Client: The target is the small ribosomal subunit protein bS6 from Chloroflexota: MLREYELVTIWNPDLGDEGVANAVERLKTSIQARGGEVTDTNVWGRRKLAYFIKKRAEGHYVVMQLKLDAARAAELESQLNINEDVLRHLLVRTDE

My starting nanobody is: EVQLVESGGGLVQAGGSLRLSCVASGISIEGSYMAWYRQPPGNERDWVATIIDDHVGTADSVKGRFTVSRDNAKNTLYLQMNSLEPEDTATYYCSDLTRRIWGQGTLVTVSS

Folding the sequences together gives this model.
């Protein structure tokens, strides 16, 4: 059963604009391969962090809304946890 | 007790403005990822905007018309809605995404 989520990802700025765009597309493809759907993508661009994360003062912010099965959402979260280019992520269910 | 309480909804004519407030109690919103969502009558809940620190992203459908801000001293998140359209009619919900909590919602009705 698909649930609704908001996914915030903050990417390593050293990837550059093109590198982040490619990483976002790979992430969308991964979500789709899990039977999910990305309903909105909002790329904020490179922004100053409130404090250092993994020795970075800046990050590239991306906010997505998506539909995904809860078991698959756990797999997605595990994938993001081990990705060295993801400075931080937050996956939150939004449909209750 | 921890809660988010929305207020400021009401009936407004198309083209008008409203400012919604989301007051937090029992927690500080400082440093939290916060969002506004809305649920039109008989429809699914739609994303409106997300704020992280002083960075804001806004849904395309409301970009340029809605502005999000927060006042940490008042522990309050705001949604300024301008140039309102009948399609903006919905119950508006505030969320602290970091803590995974939601307010009860405030109804906005935009008439022609």
């Amino acid at each position: 059963m698909l649930r609704e989520y908001e996914l915030v990802t903050i990417w390593n700025p050293d990837l550059g604009d093109e590198g982040v765009a490619n990483a976002v597309e790979r992430l969308k493809t991964s979500i789709q391969a899990r039977g999910g759907e990305v309903t909105d993508t909002n790329v904020w661009g490179r922004r100053k962090l409130a404090y250092f994360i993994k020795k970075r003062a800046e990050g590239h912010y991306v906010v997505m809304q998506l539909k995904l099965d809860a078991a698959r959402a756990a797999e997605l979260e595990s994938q993001l946890n081990i990705n060295e280019d993801v400075l931080r992520h937050l996956l939150v269910r939004t449909d209750e | 007790e921890v809660q988010l309480v929305e207020s400021g909804g009401g009936l407004v004519q198309a083209g008008g403005s409203l400012r919604l407030s989301c007051v937090a109690s029992g927690i500080s919103i400082e440093g939290s990822y916060m969002a506004w969502y809305r649920q039109p009558p008989g429809n699914e809940r739609d994303w409106v905007a997300t704020i992280i620190d002083d960075h804001v992203g806004t849904a395309d459908s409301v970009k340029g018309r809605f502005t999000v801000s927060r006042d940490n001293a008042k522990n309050t998140l705001y949604l300024q809605m301008n140039s309102l359209e009948p399609e903006d009619t919905a119950t508006y919900y505030c969320s602290d995404l970091t803590r995974r909590i939601w307010g009860q919602g405030t109804l906005v009705t935009v008439s022609s």

Where does it sit?

Consultant: Mainly across the target's strands, on a surface that includes E6, V8, W44, Y61, L90 and V92. The nanobody meets it with CDR1 (Y33), CDR2 (T50, I52, H55), CDR3 (L97, R100) and framework residues such as Y37 and W47. Numbering is sequential along each chain, not by an antibody scheme. Every structure and outcome here is a prediction rather than a measurement.

Client: Each design is compared with the best so far, the parent. What does the replacement L97→V in CDR3 do?

Consultant: It scores far below the parent. L97 rests against the target's E6 and V92, while the valine design has no reliable placement. Valine is shorter and branches near the backbone, so it may not fill the same space.

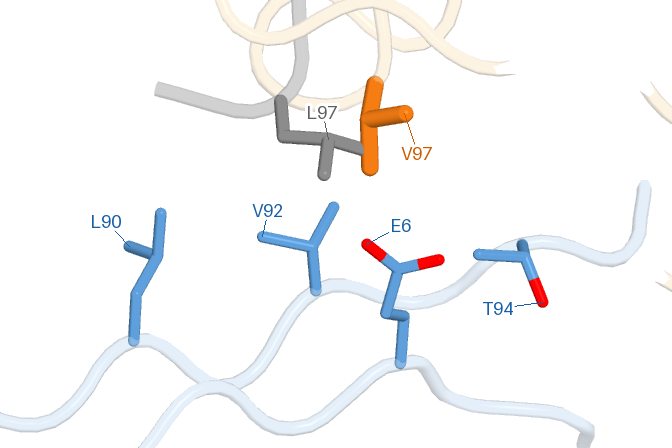
L97→V beside target E6, L90, V92 and T94, with the old side chain gray, the new one orange and target residues blue. In every panel, a dashed line is a polar contact in that particular model; a bond that most other predictions lack is treated as absent in the text.

Client: And I52→L in CDR2?

Consultant: That also lands far below the parent. I52 nestles among the target's V8, W44 and Y61, and with leucine the complex becomes uncertain. The two side chains are equal in size and similarly hydrophobic, which suggests this patch is particular about where the branch falls.

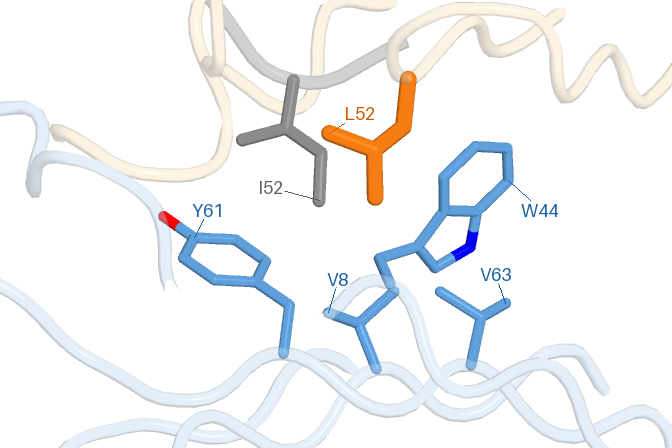
I52→L among target V8, W44, Y61 and V63.

Client: What about R100→K in CDR3?

Consultant: It scores below the parent. R100 lies against the target's V92 and hydrogen-bonds to the backbone of L91. Lysine keeps the charge and the V92 contact but loses that bond, so arginine's longer reach and guanidinium group probably matter.

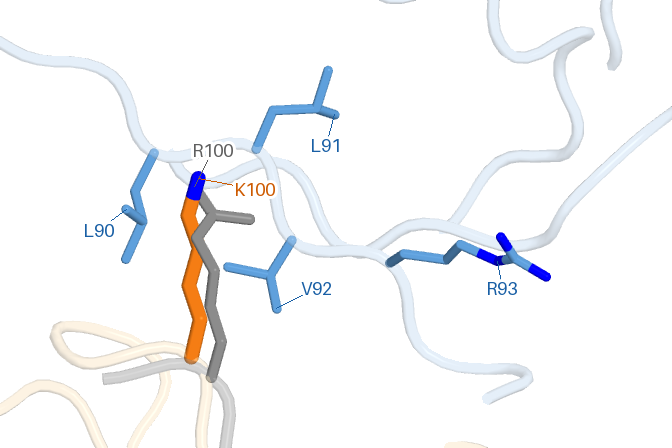
R100→K near target L91 and V92.

Client: How does G57→R in CDR2 fare?

Consultant: Far below the parent. G57 only grazes the target's N42 and W44, yet the arginine design cannot be placed with confidence. There may be no room for a long side chain, or the binder's backbone may need glycine's flexibility.

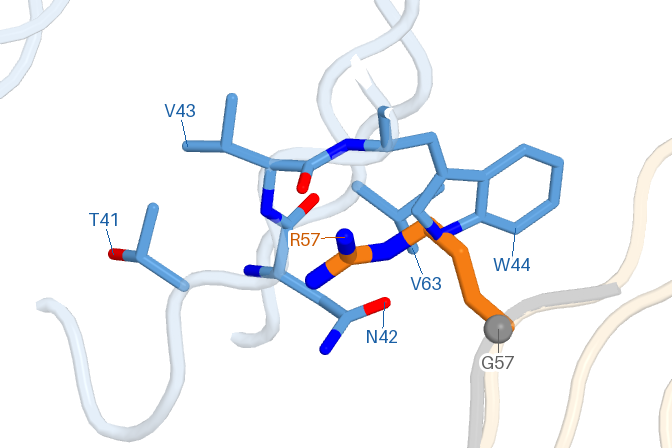
G57→R laid onto the parent's pose, near target N42, W44 and V63.

Client: What happens with Y33→T in CDR1?

Consultant: This design scores above the parent and takes its place. Y33 touches the target's V8, R88 and L90 and hydrogen-bonds to R88. Threonine keeps only L90, while the binder's D53 gains contact with target A50. Removing the ring may let neighboring CDR2 settle more closely, outweighing what is lost.

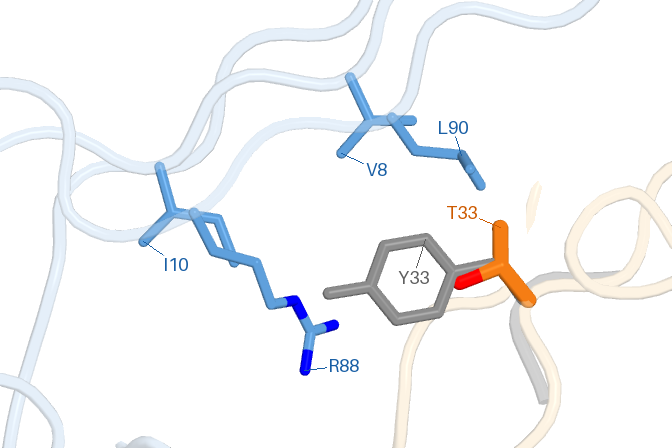
Y33→T near target V8, R88 and L90.

Client: From that parent, T33→V?

Consultant: It falls below the parent. Valine has nearly threonine's shape and still touches the target's L90. The binder's R45 gains a hydrogen bond to the backbone of target E96, but D53 leaves target A50. The hydroxyl might help, though no hydrogen bond from it to the target supports that.

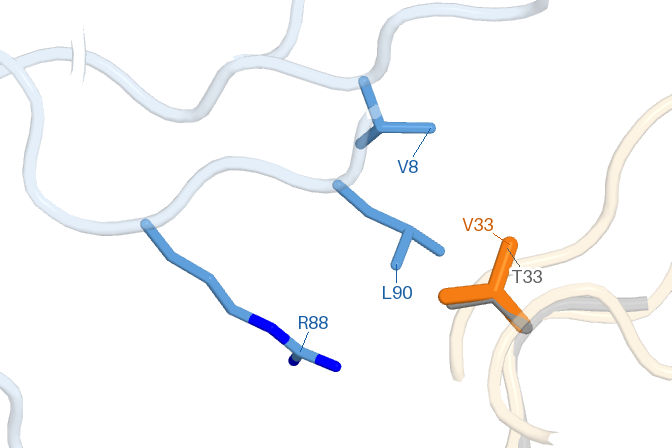
T33→V near target V8, R88 and L90.

Client: And T33→F?

Consultant: Phenylalanine scores far below the parent. It reaches beyond L90 to the target's V8 and R88, as tyrosine does, and the binder's W47 picks up target D40. However, D53 loses target A50. Both aromatic residues trail threonine, so a ring here seems to cost more than its contacts return.

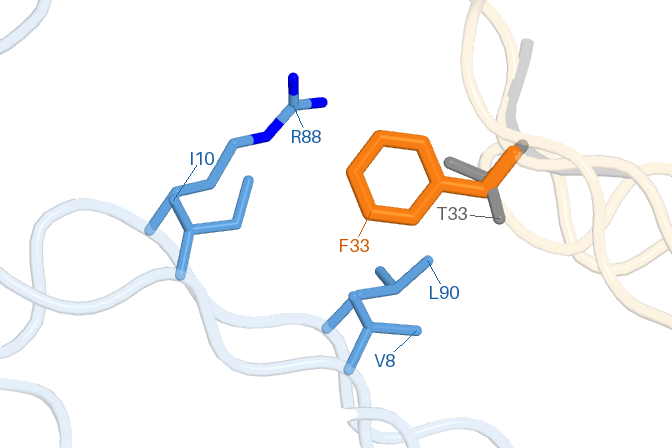
T33→F near target V8, R88 and L90.

Client: What does V56→F in CDR2 do?

Consultant: It scores above the parent, so the new parent carries both T33 and F56. Valine and phenylalanine alike merely brush the target's W44, and the contacts don't explain the gain.

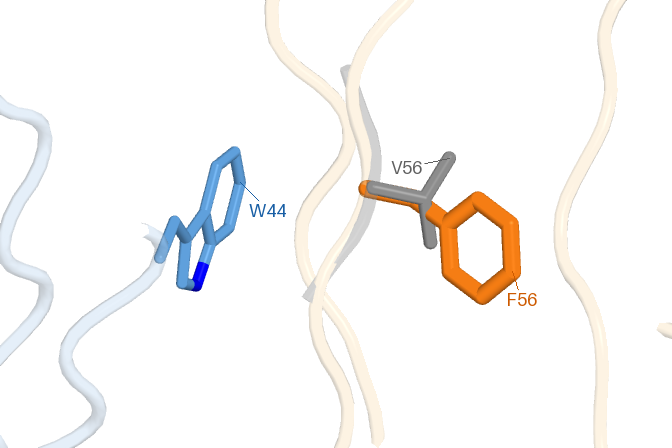
V56→F beside target W44.

Client: How about A35→N in CDR1?

Consultant: The result is far below the parent. A35 makes only glancing contact with the target's E6, and asparagine leaves the binding arrangement uncertain. A larger polar group may crowd E6, which already accepts hydrogen bonds from the binder's Y37 and T50.

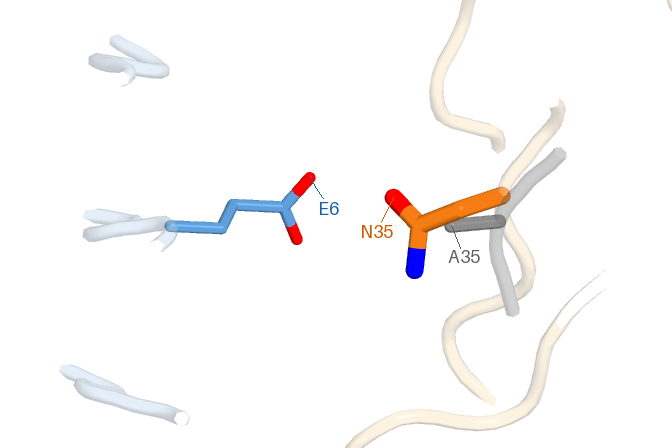
A35→N beside target E6.

Client: And T50→F in CDR2?

Consultant: It scores far below the parent. T50 hydrogen-bonds to the target's E6 and sits against both E6 and W44, whereas the phenylalanine design finds no dependable fit. The ring cannot donate that bond and is probably too bulky for the space.

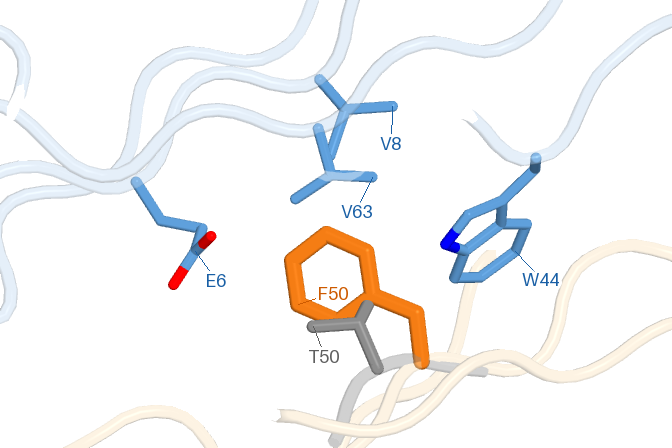
T50→F among target E6, V8, W44 and V63.

Client: What comes of H55→A in CDR2?

Consultant: Alanine scores below the parent. H55 contacts the target's W44, R47 and Y61 and hydrogen-bonds to the backbone of K48. Alanine retains W44 and R47 but gives up Y61 and the bond, and the binder's D53 slips off target A50. Histidine seems useful both as a ring and as a polar partner.

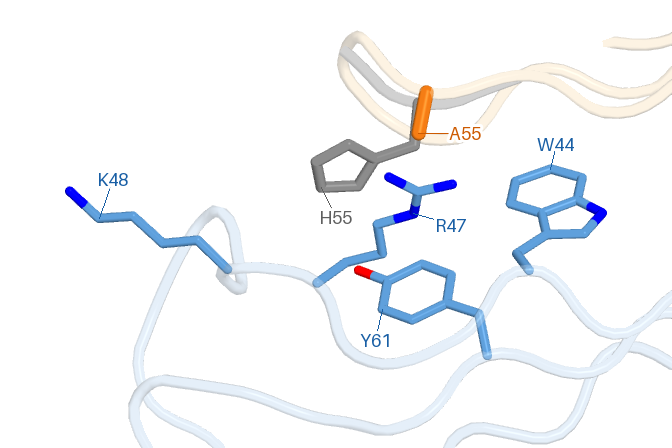
H55→A near target W44, R47, K48 and Y61.

Client: What about D53→N, also in CDR2?

Consultant: That puts the design far below the parent. D53 rests against the target's A50, while asparagine only skims A50 and Y61. The binder's H55 also loses target Y61, and Y37 loses a hydrogen bond that it makes to target Q65 in this parent. With so little change in size, the missing charge is a plausible cause.

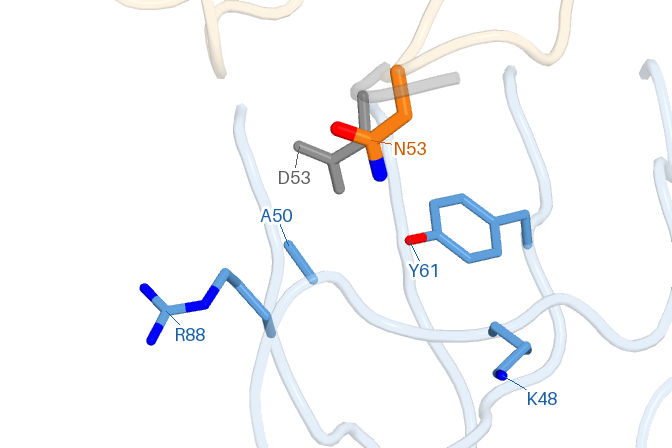
D53→N near target K48, A50, Y61 and R88.

Client: And D53→L?

Consultant: Leucine too scores far below the parent. It keeps the contact with target A50, so that alone is not enough. The binder's H55 loses both Y61 and its bond to the K48 backbone, and the bond from Y37 to target Q65 goes again. Both replacements suggest that the carboxylate helps position CDR2 beside the target's basic K48 and R88.

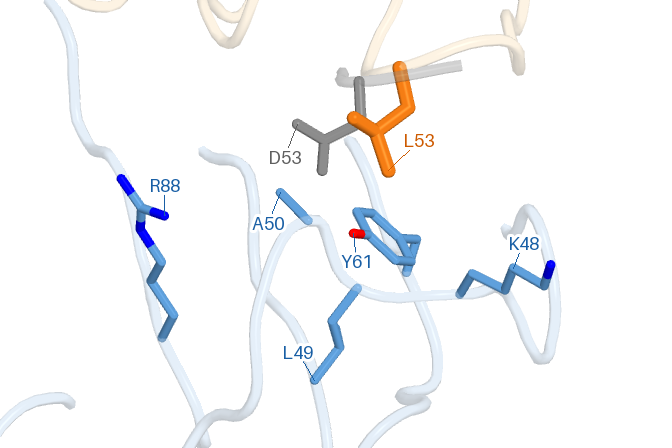
D53→L near target K48, A50, Y61 and R88.

Client: How does T50→I compare?

Consultant: It comes in far below the parent. Isoleucine still touches the target's E6 and W44 and adds V63, and the binder's D53 gains a salt bridge to target R88. But the hydrogen bond to E6 disappears, as do those from Y37 to target Q65 and from the T58 backbone to target N42. As with phenylalanine, a larger nonpolar group appears to be a poor neighbor for E6's charge.

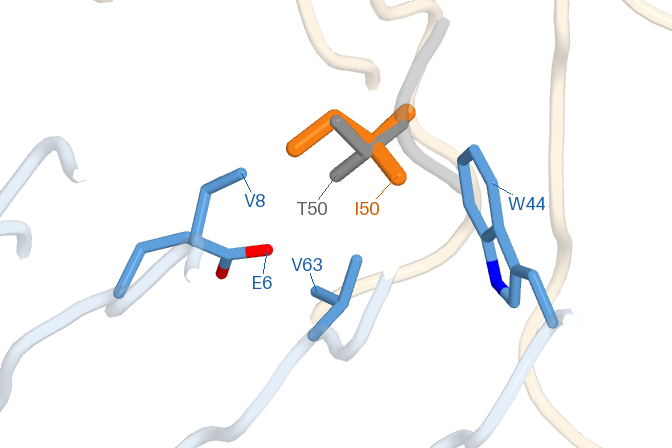
T50→I among target E6, V8, W44 and V63.

Client: What does L97→P do?

Consultant: Proline scores far below the parent. Leucine's contacts with the target's E6 and V92 give way to an uncertain complex. Like valine, proline lacks leucine's reach, and it may also distort the CDR3 backbone.

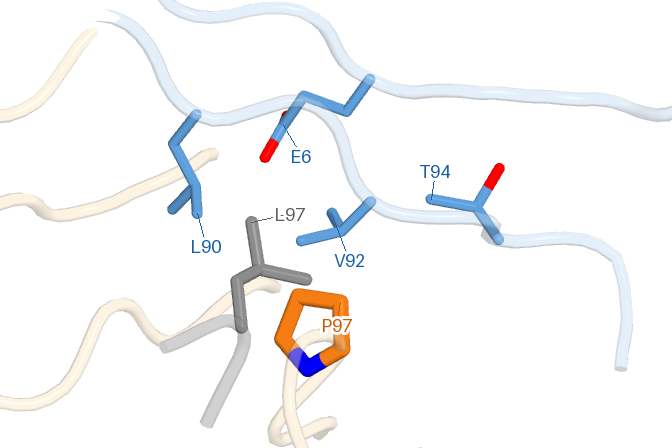
L97→P beside target E6, L90, V92 and T94.

Client: And A35→D?

Consultant: This design scores far below the parent. Alanine just reaches the target's E6, and with aspartate no trustworthy arrangement emerges. Repulsion between the two acids could contribute, but neutral asparagine also scores far below, so size or buried polarity is the likelier shared problem.

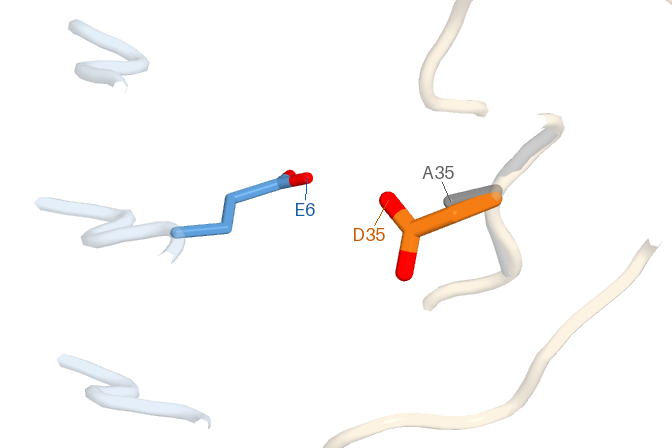
A35→D laid onto the parent's pose, beside target E6.

Client: What about T33→V with F56 present?

Consultant: It scores about level with the parent, which stays in place. Either residue touches the target's L90. Since the same replacement scores below its parent when V56 is present, the case for the hydroxyl is weak, and small size is the more consistent theme.

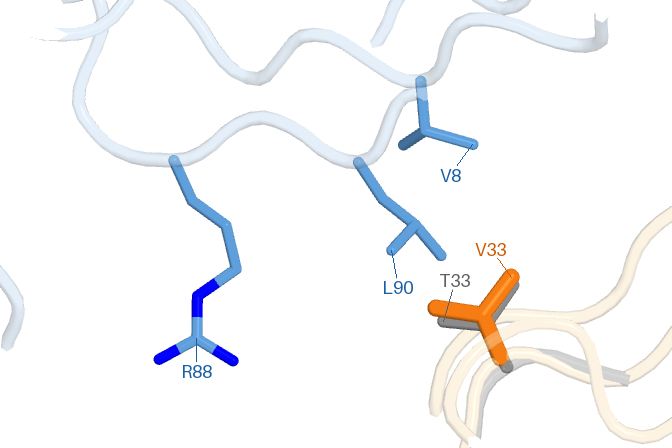
T33→V near target V8, R88 and L90.

Client: Which design is best overall?

Consultant: The one carrying Y33→T and V56→F. It scores far above the start, and its predicted interface is confident. Its sequence is: EVQLVESGGGLVQAGGSLRLSCVASGISIEGSTMAWYRQPPGNERDWVATIIDDHFGTADSVKGRFTVSRDNAKNTLYLQMNSLEPEDTATYYCSDLTRRIWGQGTLVTVSS

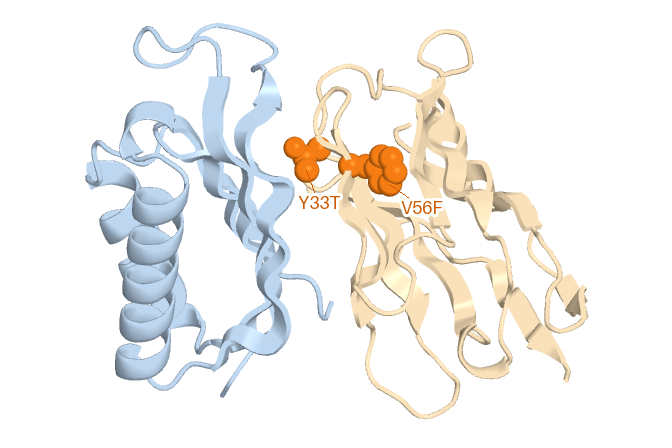
The whole final complex, with the target pale blue, the binder pale orange and the changed side chains, T33 and F56, as orange spheres.

Client: So what does this target want from a binder?

Consultant: The predictions favor a close fit around its E6, with hydrogen bonds from the binder's T50 and Y37, a small A35 alongside, and L97 spanning E6 and V92. They favor isoleucine at binder position 52 against the target's V8, W44 and Y61, and H55 and R100 reaching the backbone of target K48 and L91. Aspartate is preferred at binder position 53, glycine at 57, a small side chain at 33 and, for unclear reasons, phenylalanine at 56. The framework's W47 and W102 add contact with target N42, Q65 and T94, though no replacement tests them.

The predictions disfavor aromatic rings at binder position 33, larger side chains at 35, 50 and 57, shorter ones at 55 and 97, and loss of the charge at 53. Even conservative replacements such as I52→L and R100→K score below their parent, and extra contacts do not by themselves make a better design.